# Substitutions in an antibody Fv modelled against an AsnC family transcriptional regulator

The target is an AsnC family transcriptional regulator from Sporomusaceae, possibly a single domain of it.

Target sequence: MDNIDKKILCLLQNNARISNADIAREVKLAPSVTLTRIRKLEEKGVIAGYEAKLNPHEIGLDMLAFVLIKVSGDKDIEGLLVDIPGVQEVHNVAGDDCYLIKIRTRNTESLSLLLKEKVRGESISTKTIIVLNTLKETTQLLF

Starting Fv, numbered sequentially along each chain: VH: DVQLQESGPSLVKPSQTLSLTCSVTGDSIRRDLWSWIRKFPGNRLEYMGYVRYDGSTYYNPSLKSRISITRDTSKNQYYLDLNSVTTEDTATYYCANRTKAYWGQGTLVTVSA VL: DIVLTQSPATLSVTPGNSVSLSCRASQSIENYLHWYQQKSHESPRLLIKYASELLSGIPSRFSGSGSGTDFTLSINSVETEDFGMYFCQQAYTKLHTFGGGTKLEIK

In silico complex, binder last:
């Protein structure tokens, strides 16, 4: 990955709807060469995908929480966790079979219900951290 | 709206590698968990393994020396390779979404000389 | 491996009668038990997840109960389209396992 590819990636991270023609002008390449570079970055998996960013509050998702989950025994909850509506991230974290999930719901009541219905279990303990304010949240990567 | 379709050869010779493709539409294989399951003559079902959203895999311990599950996210496809097959590997092979239990149509693979 | 034992292996029933199918696990799987129907030449169809949660589009004559090691699929007033194979599946561990199946056939 050369400096031209890095510039293309920076442009795309700032505006994924930027036209190929605008990218080509910024990196001083022909549009066809620029498109080939972008397709190669996609094929290699450097570009993992394109998604719109939504403001959760504007669609009624006012609750953000992180839940630390500890599992004992042979129980496998990875499939359960990845399928829960409202969970944005599932991480296996350091510790004894620990997971950290990032979850968004409409309110405290819906959060409580979701955890009770989807995360309840004899071998599962949870610690919920309710977010009061988000001061920074970005998917952008520096490289 | 999620659809899975198996493709590959219906006949494989003993000692060769059985290779199948699962094509997924209506969802991205970069999300969720995607599995291979087979059904033997006599209706016994065996879970073979799955590939996770991050590309890591889990394999049935009874198969782990012979099985490989891979994927190509740009084609939205994932694959089964089963090495060193015998006639005991004759089965109907299904791809499936692990959590929502959407199954493909299944493809019969016969292992015969 | 968690072994699931289904009984009976075959169940003959006259349409209109009710039946119960049994699935027993070799160890506790809490409610991590799913029920499938498979008709000839078709892929398995999920009927019930987590022991008792009926999937959308499945007739209400199907129900599931049980937890721990003993599970039951009940069909109230069997209809002709219900004949076929029924499998239970545990999803408690990474390696899912299946029961040997119960064939529901016309008496």
């Amino acid at each position: 990955m050369d400096n031209i590819d890095k510039k293309i990636l920076c442009l795309l991270q700032n505006n994924a709807r930027i036209s190929n023609a605008d990218i080509a002008r910024e990196v001083k390449l022909a549009p066809s060469v620029t498109l080939t570079r972008i397709r190669k970055l996609e094929e290699k998996g450097v570009i993992a995908g394109y998604e719109a960013k939504l403001n959760p509050h504007e669609i009624g998702l006012d609750m953000l929480a992180f839940v630390l989950i500890k599992v004992s025994g042979d129980k496998d909850i990875e499939g359960l966790l990845v399928d829960i509506p409202g969970v944005q991230e599932v991480h296996n974290v350091a510790g004894d079979d620990c997971y950290l999930i990032k979850i968004r719901t409409r309110n405290t009541e819906s959060l409580s219900l979701l955890l009770k219905e989807k995360v309840r279990g004899e071998s599962i303990s949870t610690k919920t951290i309710i977010v009061l304010n988000t001061l920074k949240e970005t998917t952008q990567l520096l490289f | 709206d999620v659809q899975l379709q198996e493709s590959g050869p219906s006949l494989v010779k003993p000692s060769q590698t059985l290779s199948l493709t699962c094509s997924v539409t209506g969802d991205s294989i970069r999300r969720d968990l995607w599995s291979w399951i087979r059904k033997f003559p006599g209706n016994r079902l065996e879970y073979m393994g799955y590939v996770r959203y991050d590309g890591s895999t889990y394999y049935n311990p009874s198969l782990k020396s012979r099985i490989s599950i891979t994927r190509d996210t740009s084609k939205n496809q994932y694959y089964l390779d089963l090495n060193s097959v015998t006639t005991e590997d004759t089965a109907t092979y299904y791809c499936a979404n692990r959590t929502k239990a959407y199954w493909g149509q299944g493809t019969l693979v016969t292992v015969s000389a | 491996d968690i072994v699931l034992t289904q009984s009976p292996a075959t169940l003959s029933v006259t349409p209109g009668n009710s039946v119960s199918l049994s699935c027993r696990a070799s160890q506790s799987i809490e409610n991590y038990l799913h029920w499938y129907q498979q008709k000839s030449h078709e892929s398995p169809r999920l009927l019930i997840k987590y022991a008792s949660e009926l999937l959308s589009g499945i007739p209400s004559r199907f129900s599931g109960s049980g937890s721990g090691t003993d599970f039951t699929l009940s069909i109230n007033s069997v209809e002709t389209e219900d004949f076929g194979m029924y499998f239970c599946q545990q999803a408690y561990t990474k390696l899912h396992t299946f029961g040997g199946g119960t064939k529901l056939e016309i008496k």

All structures and outcomes described here are computed predictions, not measurements.

## Heavy-chain R30Y and light-chain K94R

The first mutant combines heavy-chain R30Y in CDR-H1 with light-chain K94R in CDR-L3. In the starting design, R30 rests against target A48 and K94 against target D76. Predicted binding strength seems level with the parent sequence, which is retained.

Y30 keeps the contact with A48, while R94 trades D76 for a salt bridge with target E78. The new side chains may simply do work equivalent to that of the old ones.

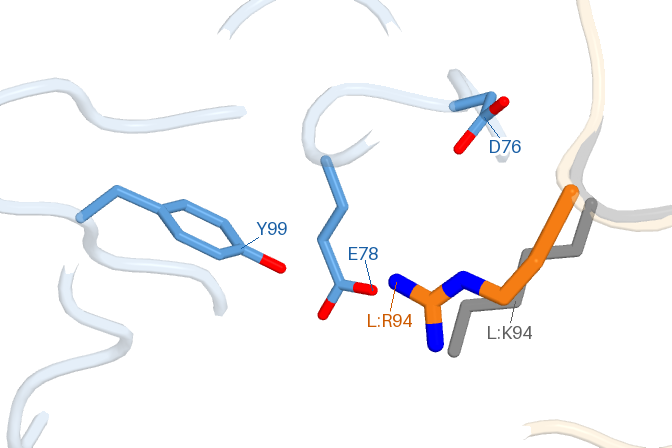
Light-chain K94R with target D76, E78 and Y99, showing the old side chain in gray, the new one in orange and target residues in blue. Only one of the repeated predictions is pictured each time, with dashes for its possible hydrogen bonds; the discussion ignores those that don't recur across predictions.

## Heavy-chain S56R

Heavy-chain S56, in CDR-H2, has no stable contact with the target. When S56R modifies the binder, its predicted affinity holds steady, and the substitution is not kept.

Arginine finds no partner either, although light-chain T93 now meets target D74. A positive charge apparently adds little without an acidic group within reach.

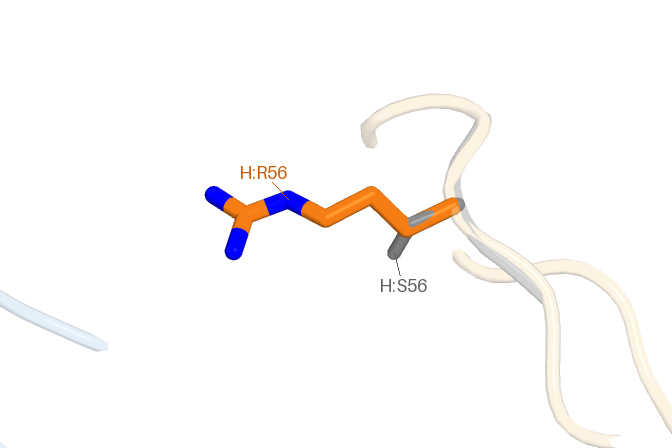
Heavy-chain S56R, with no target residue near enough to be drawn.

## Heavy-chain L33Y and Y50T

Heavy-chain L33Y replaces a CDR-H1 leucine that lies against target V82, and Y50T replaces a CDR-H2 tyrosine with no lasting target contact. With both in place, modelled binding is about the same as for the parent sequence, which stands.

Y33 leans on target E78 and hydrogen-bonds to it, while T50 remains unengaged. The binder repositions: light-chain K94 gains a backbone hydrogen bond with target D74 and a salt bridge with target D97, and heavy-chain T99 leaves target G79. The polar gains may only offset the lost packing.

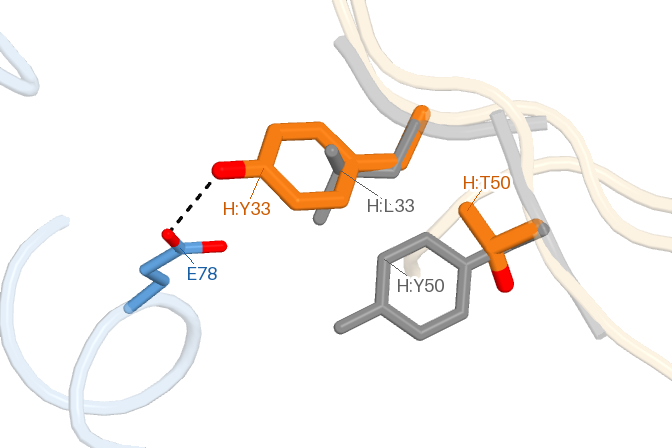
Heavy-chain L33Y and Y50T with target E78.

## Heavy-chain K100I and light-chain Y32P

Heavy-chain K100I removes a CDR-H3 salt bridge with target D83. Light-chain Y32P removes a CDR-L1 tyrosine that both packs against and hydrogen-bonds to target K75. This mutant is predicted to bind about as tightly as the parent sequence and is set aside.

Neither new residue engages the target. In an altered orientation, heavy-chain R52 hydrogen-bonds to target N92 and heavy-chain Y53 to target E78. Heavy-chain T99 loses target G79, and light-chain E30 escapes the like charge of target E122. Either the original contacts are dispensable or the rearrangement compensates for them.

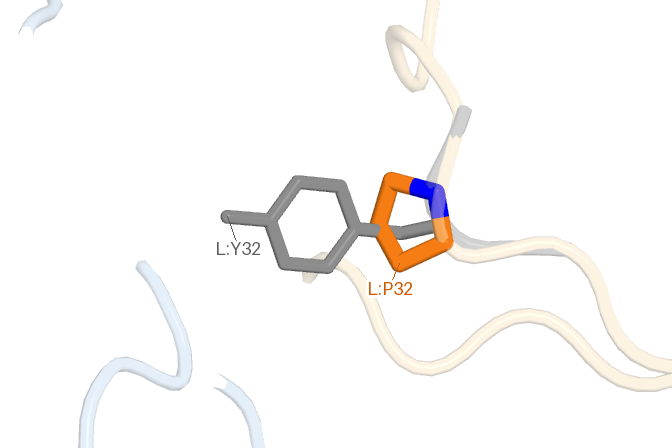
Light-chain Y32P, with no target residue within drawing range.

## Heavy-chain R98E and light-chain Y92T

Heavy-chain R98E and light-chain Y92T both alter partners of target D76. R98, in CDR-H3, forms a salt bridge with it, while Y92, in CDR-L3, makes a backbone hydrogen bond to it and lies against target K75. Predicted binding strength appears far lower than for the parent sequence, and both substitutions are discarded.

The mutant has no reliably modelled position on the target. Glutamate would be expected to repel D76, and threonine offers K75 much less surface than an aromatic ring, but the two effects cannot be separated.

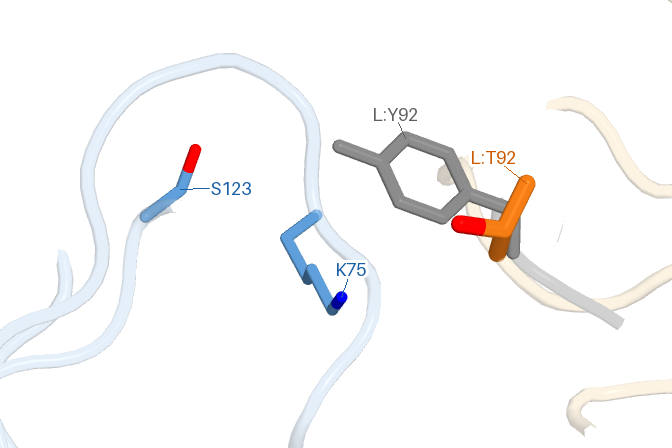
Light-chain Y92T with target K75 and S123.

## Heavy-chain R52H

Heavy-chain R52, in CDR-H2, forms a salt bridge with target E78. After the R52H substitution, computed affinity holds steady, and the parent sequence is unchanged.

Histidine reaches the same glutamate through a hydrogen bond. This suggests that a suitable donor can serve here without a full positive charge.

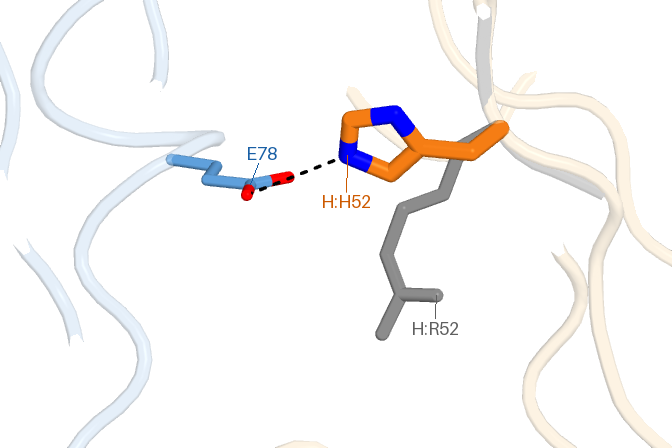
Heavy-chain R52H with target E78.

## Heavy-chain R31N and light-chain L55E

Heavy-chain R31N lies in CDR-H1 and light-chain L55E in CDR-L2, and neither original residue touches the target consistently. With the pair in place, predicted binding is stronger than for the parent sequence. This mutant becomes the new parent.

N31 and E55 also lack stable target contacts, so direct interactions do not explain the gain. An effect on loop conformation or charge distribution is possible, and neither substitution can be credited alone.

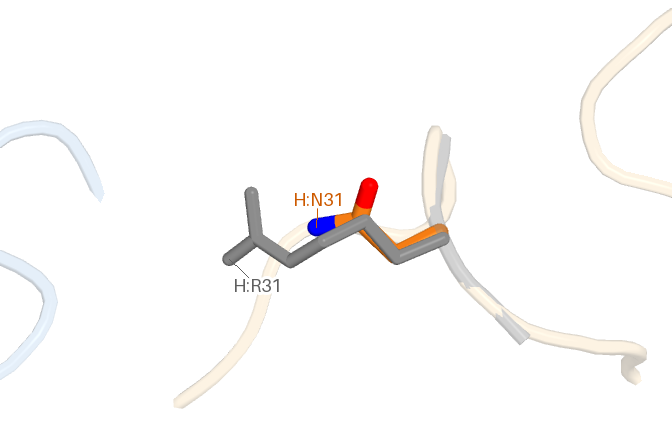
Heavy-chain R31N, with no target residue close enough to appear.

## Light-chain K94N

Light-chain K94N replaces the lysine that rests against target D76 with a shorter, neutral amide. The mutant is predicted to bind less tightly than the parent sequence and is dropped.

Asparagine still touches D76, so contact alone seems insufficient. Since arginine was tolerated in the first mutant, the likely preference is for a long, positive side chain beside this acidic loop.

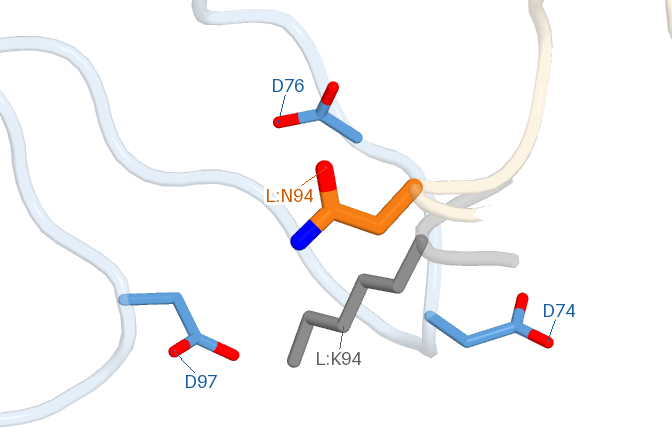
Light-chain K94N with target D74, D76 and D97.

## Light-chain Y32L

In the current parent sequence, light-chain Y32 lies against target K75 and L80. Computed binding strength for the Y32L mutant seems level with the parent, so tyrosine stays.

Leucine only grazes those residues. Elsewhere, heavy-chain Y53 meets target E78, light-chain Y50 hydrogen-bonds to target D83, and light-chain K94 pairs with the backbone of target D74. Light-chain E30 also moves away from target E122. As with Y32P, other interactions appear able to make up for the missing ring.

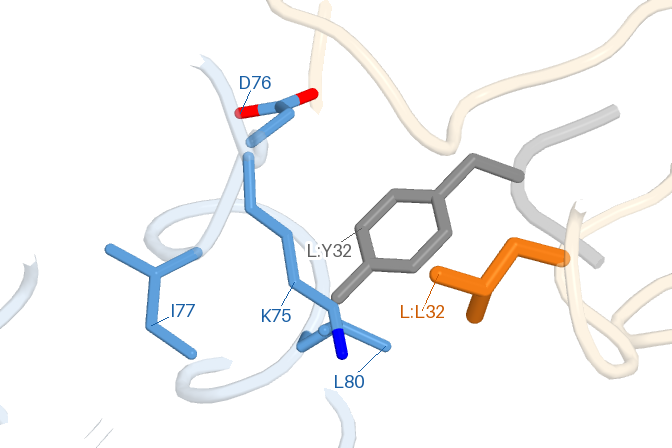
Light-chain Y32L with target K75, D76, I77 and L80.

## Heavy-chain T99K and light-chain T93V

Heavy-chain T99K changes a CDR-H3 threonine that sits against target G79 and V82, and light-chain T93V changes a CDR-L3 threonine that touches target D74. With these modifications, predicted affinity falls sharply, and neither is carried forward.

K99 keeps V82 but loses G79, while V93 still meets D74. New hydrogen bonds, from the light-chain K94 backbone to D74 and from light-chain H96 to target D76, do not make up the difference. Lysine may be too long to sit close to the target helix, or valine too nonpolar beside an aspartate.

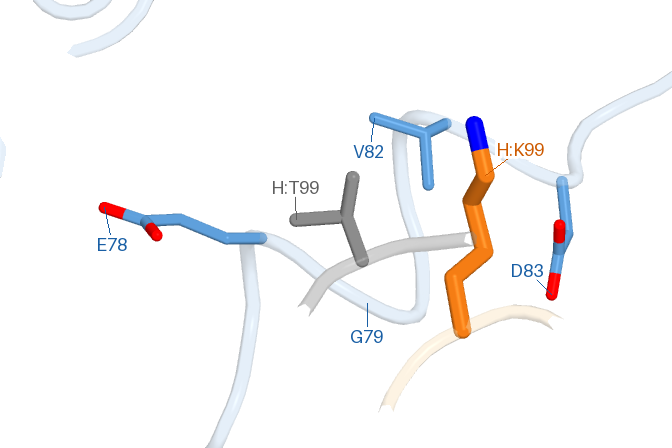
Heavy-chain T99K with target E78, G79, V82 and D83.

## Light-chain Y92W and K94W

Light-chain Y92W and K94W place tryptophans in CDR-L3, where Y92 contacts target K75 and the backbone of target D76, and K94 also rests on D76. With both present, modelled binding is much weaker than for the parent sequence, which is kept.

No dependable bound arrangement emerges. The bulky rings may crowd the target loop, and position 94 again loses its charge. Both mutants that replace Y92 fare poorly, but each carries another substitution, so the importance of the tyrosine remains an inference.

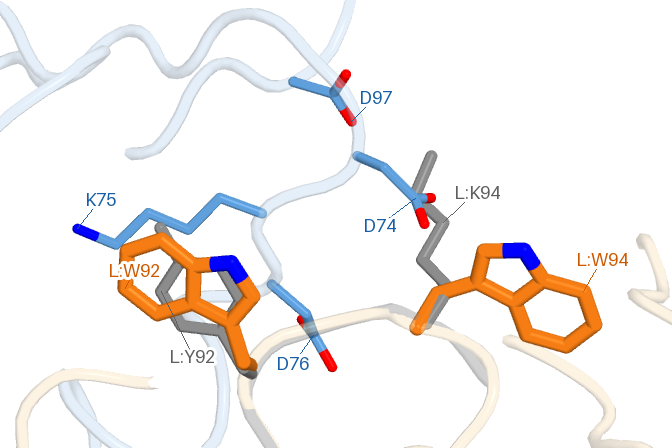
Light-chain Y92W and K94W, overlaid on the parent's bound position, with target D74, K75, D76 and D97.

## Heavy-chain D54S

Heavy-chain D54S removes a negative charge from CDR-H2, at a position without a persistent target contact. The mutant is predicted to bind more tightly than the parent sequence and takes its place.

Serine makes no stable contact either, but the binder settles differently. In the heavy chain, R30 gains a salt bridge with target E51, L33 meets target V82, and Y50 hydrogen-bonds to target E78. Light-chain E53 loses its salt bridge with target K118. Removing the aspartate plausibly eases the approach of the heavy chain to an acidic surface.

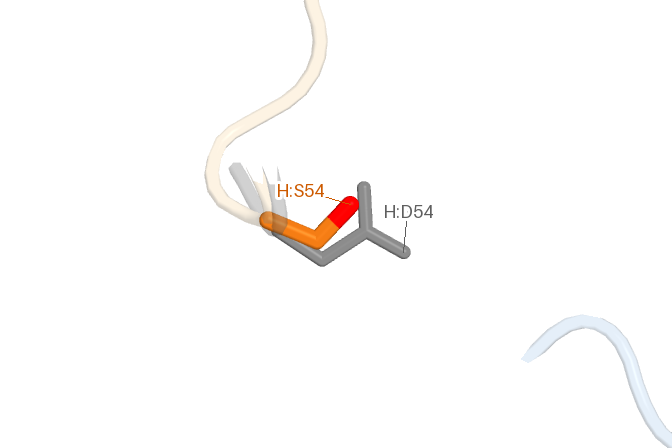
Heavy-chain D54S, with no target residue near enough to be shown.

## Heavy-chain K100P

Heavy-chain K100P replaces the lysine that forms a salt bridge with target D83. Predicted binding strength seems higher than for the parent sequence, and the substitution is carried forward.

Proline does not engage the target. The neighbouring T99 exchanges its packing against target G79 and D83 for a hydrogen bond to D83, and light-chain E53 switches its salt bridge from target R120 to K118. These changes come despite heavy-chain D32 moving close to the like-charged D83. Proline may hold CDR-H3 in a favorable shape, which would be consistent with the earlier isoleucine mutant giving up the same salt bridge without a net gain.

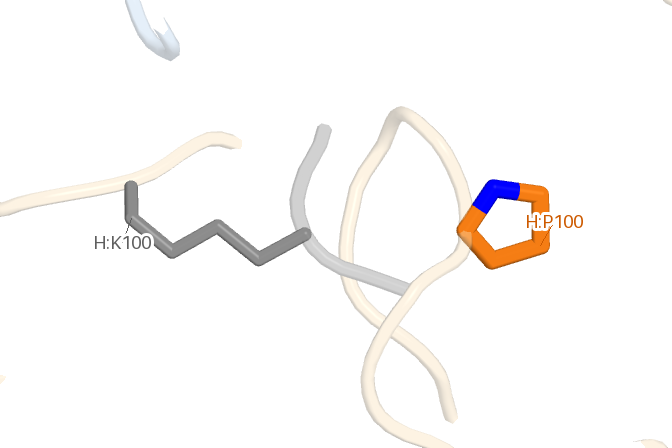
Heavy-chain K100P, with no target residue in drawing range.

## Heavy-chain R52S and R98K

Heavy-chain R52S and R98K replace arginines that form salt bridges with target E78 and D76, respectively. When the binder is modified in this way, its computed affinity falls, and both arginines are retained.

S52 no longer reaches the target, whereas K98 preserves the bridge to D76 and also touches target G79. Light-chain K94 loses a salt bridge with D76, and light-chain E53 regains one with target R120. Serine is probably too short to bond to E78 as histidine did, although K98 may also contribute by disturbing the charges around D76.

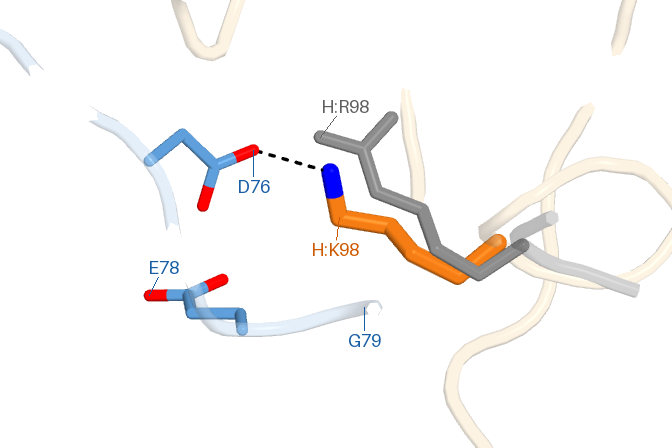
Heavy-chain R98K with target D76, E78 and G79.

## Heavy-chain L33M and light-chain E30N

Heavy-chain L33M alters a leucine that now lies against target E78 and V82. Light-chain E30N removes a CDR-L1 glutamate that forms a salt bridge with target K75 while also touching the like-charged target E122. With these substitutions, predicted binding is far weaker than for the parent sequence, and they are not adopted.

M33 keeps only E78, and N30 loses its hold on the target. As the binder moves, heavy-chain R30 parts from target E51 and heavy-chain Y50 loses its hydrogen bond to E78. New light-chain contacts with target D74, L80 and D83, and relief of the repulsion at heavy-chain D32, do not compensate. Because the earlier L33Y mutant gave up V82 without net cost, the lost K75 salt bridge is a plausible cause, though it is not isolated here.

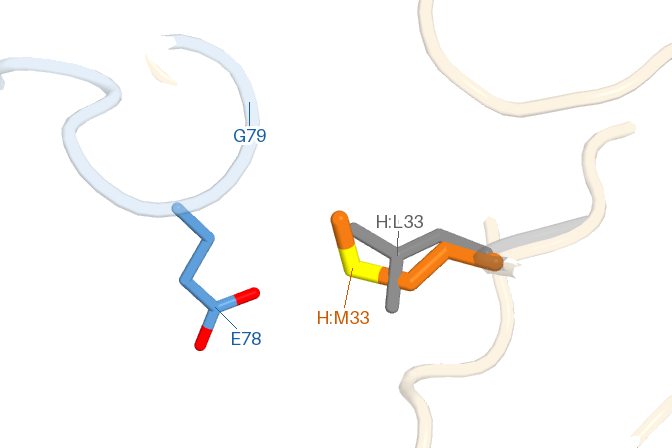
Heavy-chain L33M with target E78 and G79.

## The final design

The best design is the parent sequence established by heavy-chain K100P, which also carries heavy-chain R31N and D54S and light-chain L55E.

Final sequence: VH: DVQLQESGPSLVKPSQTLSLTCSVTGDSIRNDLWSWIRKFPGNRLEYMGYVRYSGSTYYNPSLKSRISITRDTSKNQYYLDLNSVTTEDTATYYCANRTPAYWGQGTLVTVSA VL: DIVLTQSPATLSVTPGNSVSLSCRASQSIENYLHWYQQKSHESPRLLIKYASELESGIPSRFSGSGSGTDFTLSINSVETEDFGMYFCQQAYTKLHTFGGGTKLEIK

Its interface is modelled with confidence, and it is predicted to bind far more strongly than the starting design. None of the substituted residues contacts the target stably, so the improvement appears to be indirect.

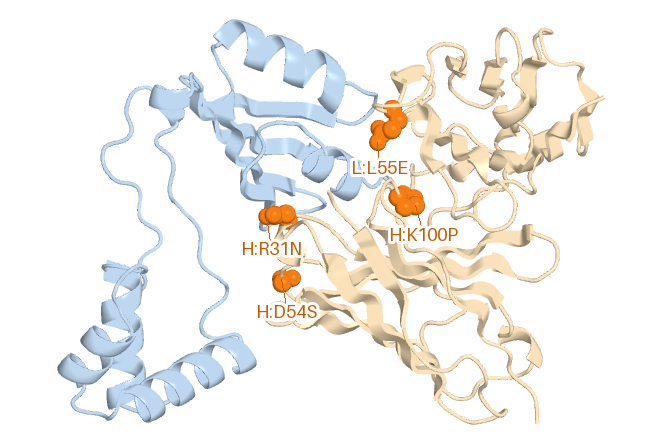
The final complex, with the target in pale blue, the binder in pale orange and side chains that differ from the start as orange spheres.

## What the target asks of a binder

The predictions favor a binder that complements the charges of target K75, D76 and E78. Around the acidic pair, they favor positive side chains at heavy-chain 98 and light-chain 94, and a donor long enough to reach E78, such as arginine or histidine, at heavy-chain 52. For K75, they favor glutamate at light-chain 30 and tyrosine at light-chain 92, whose backbone also bonds to D76. Much of this evidence comes from paired substitutions.

Along the adjoining target helix, the favored arrangement has heavy-chain L33 against E78 and V82, heavy-chain Y50 bonded to E78, light-chain Y50 against L80, and the small, polar heavy-chain T99 bonded to D83. At the edges, heavy-chain R30 pairs with target E51, light-chain E53 pairs with target K118, and heavy-chain framework residue S74 bonds to the backbone of target E42 and E43. Just outside the contact surface, serine is preferred to aspartate at heavy-chain 54, and proline to lysine at heavy-chain 100. Light-chain 32 is comparatively permissive.

The predictions argue against neutralizing or reversing the charges that face target K75 and D76, crowding CDR-L3 with tryptophans, shortening heavy-chain 52 until it misses E78, or combining lysine at heavy-chain 99 with valine at light-chain 93.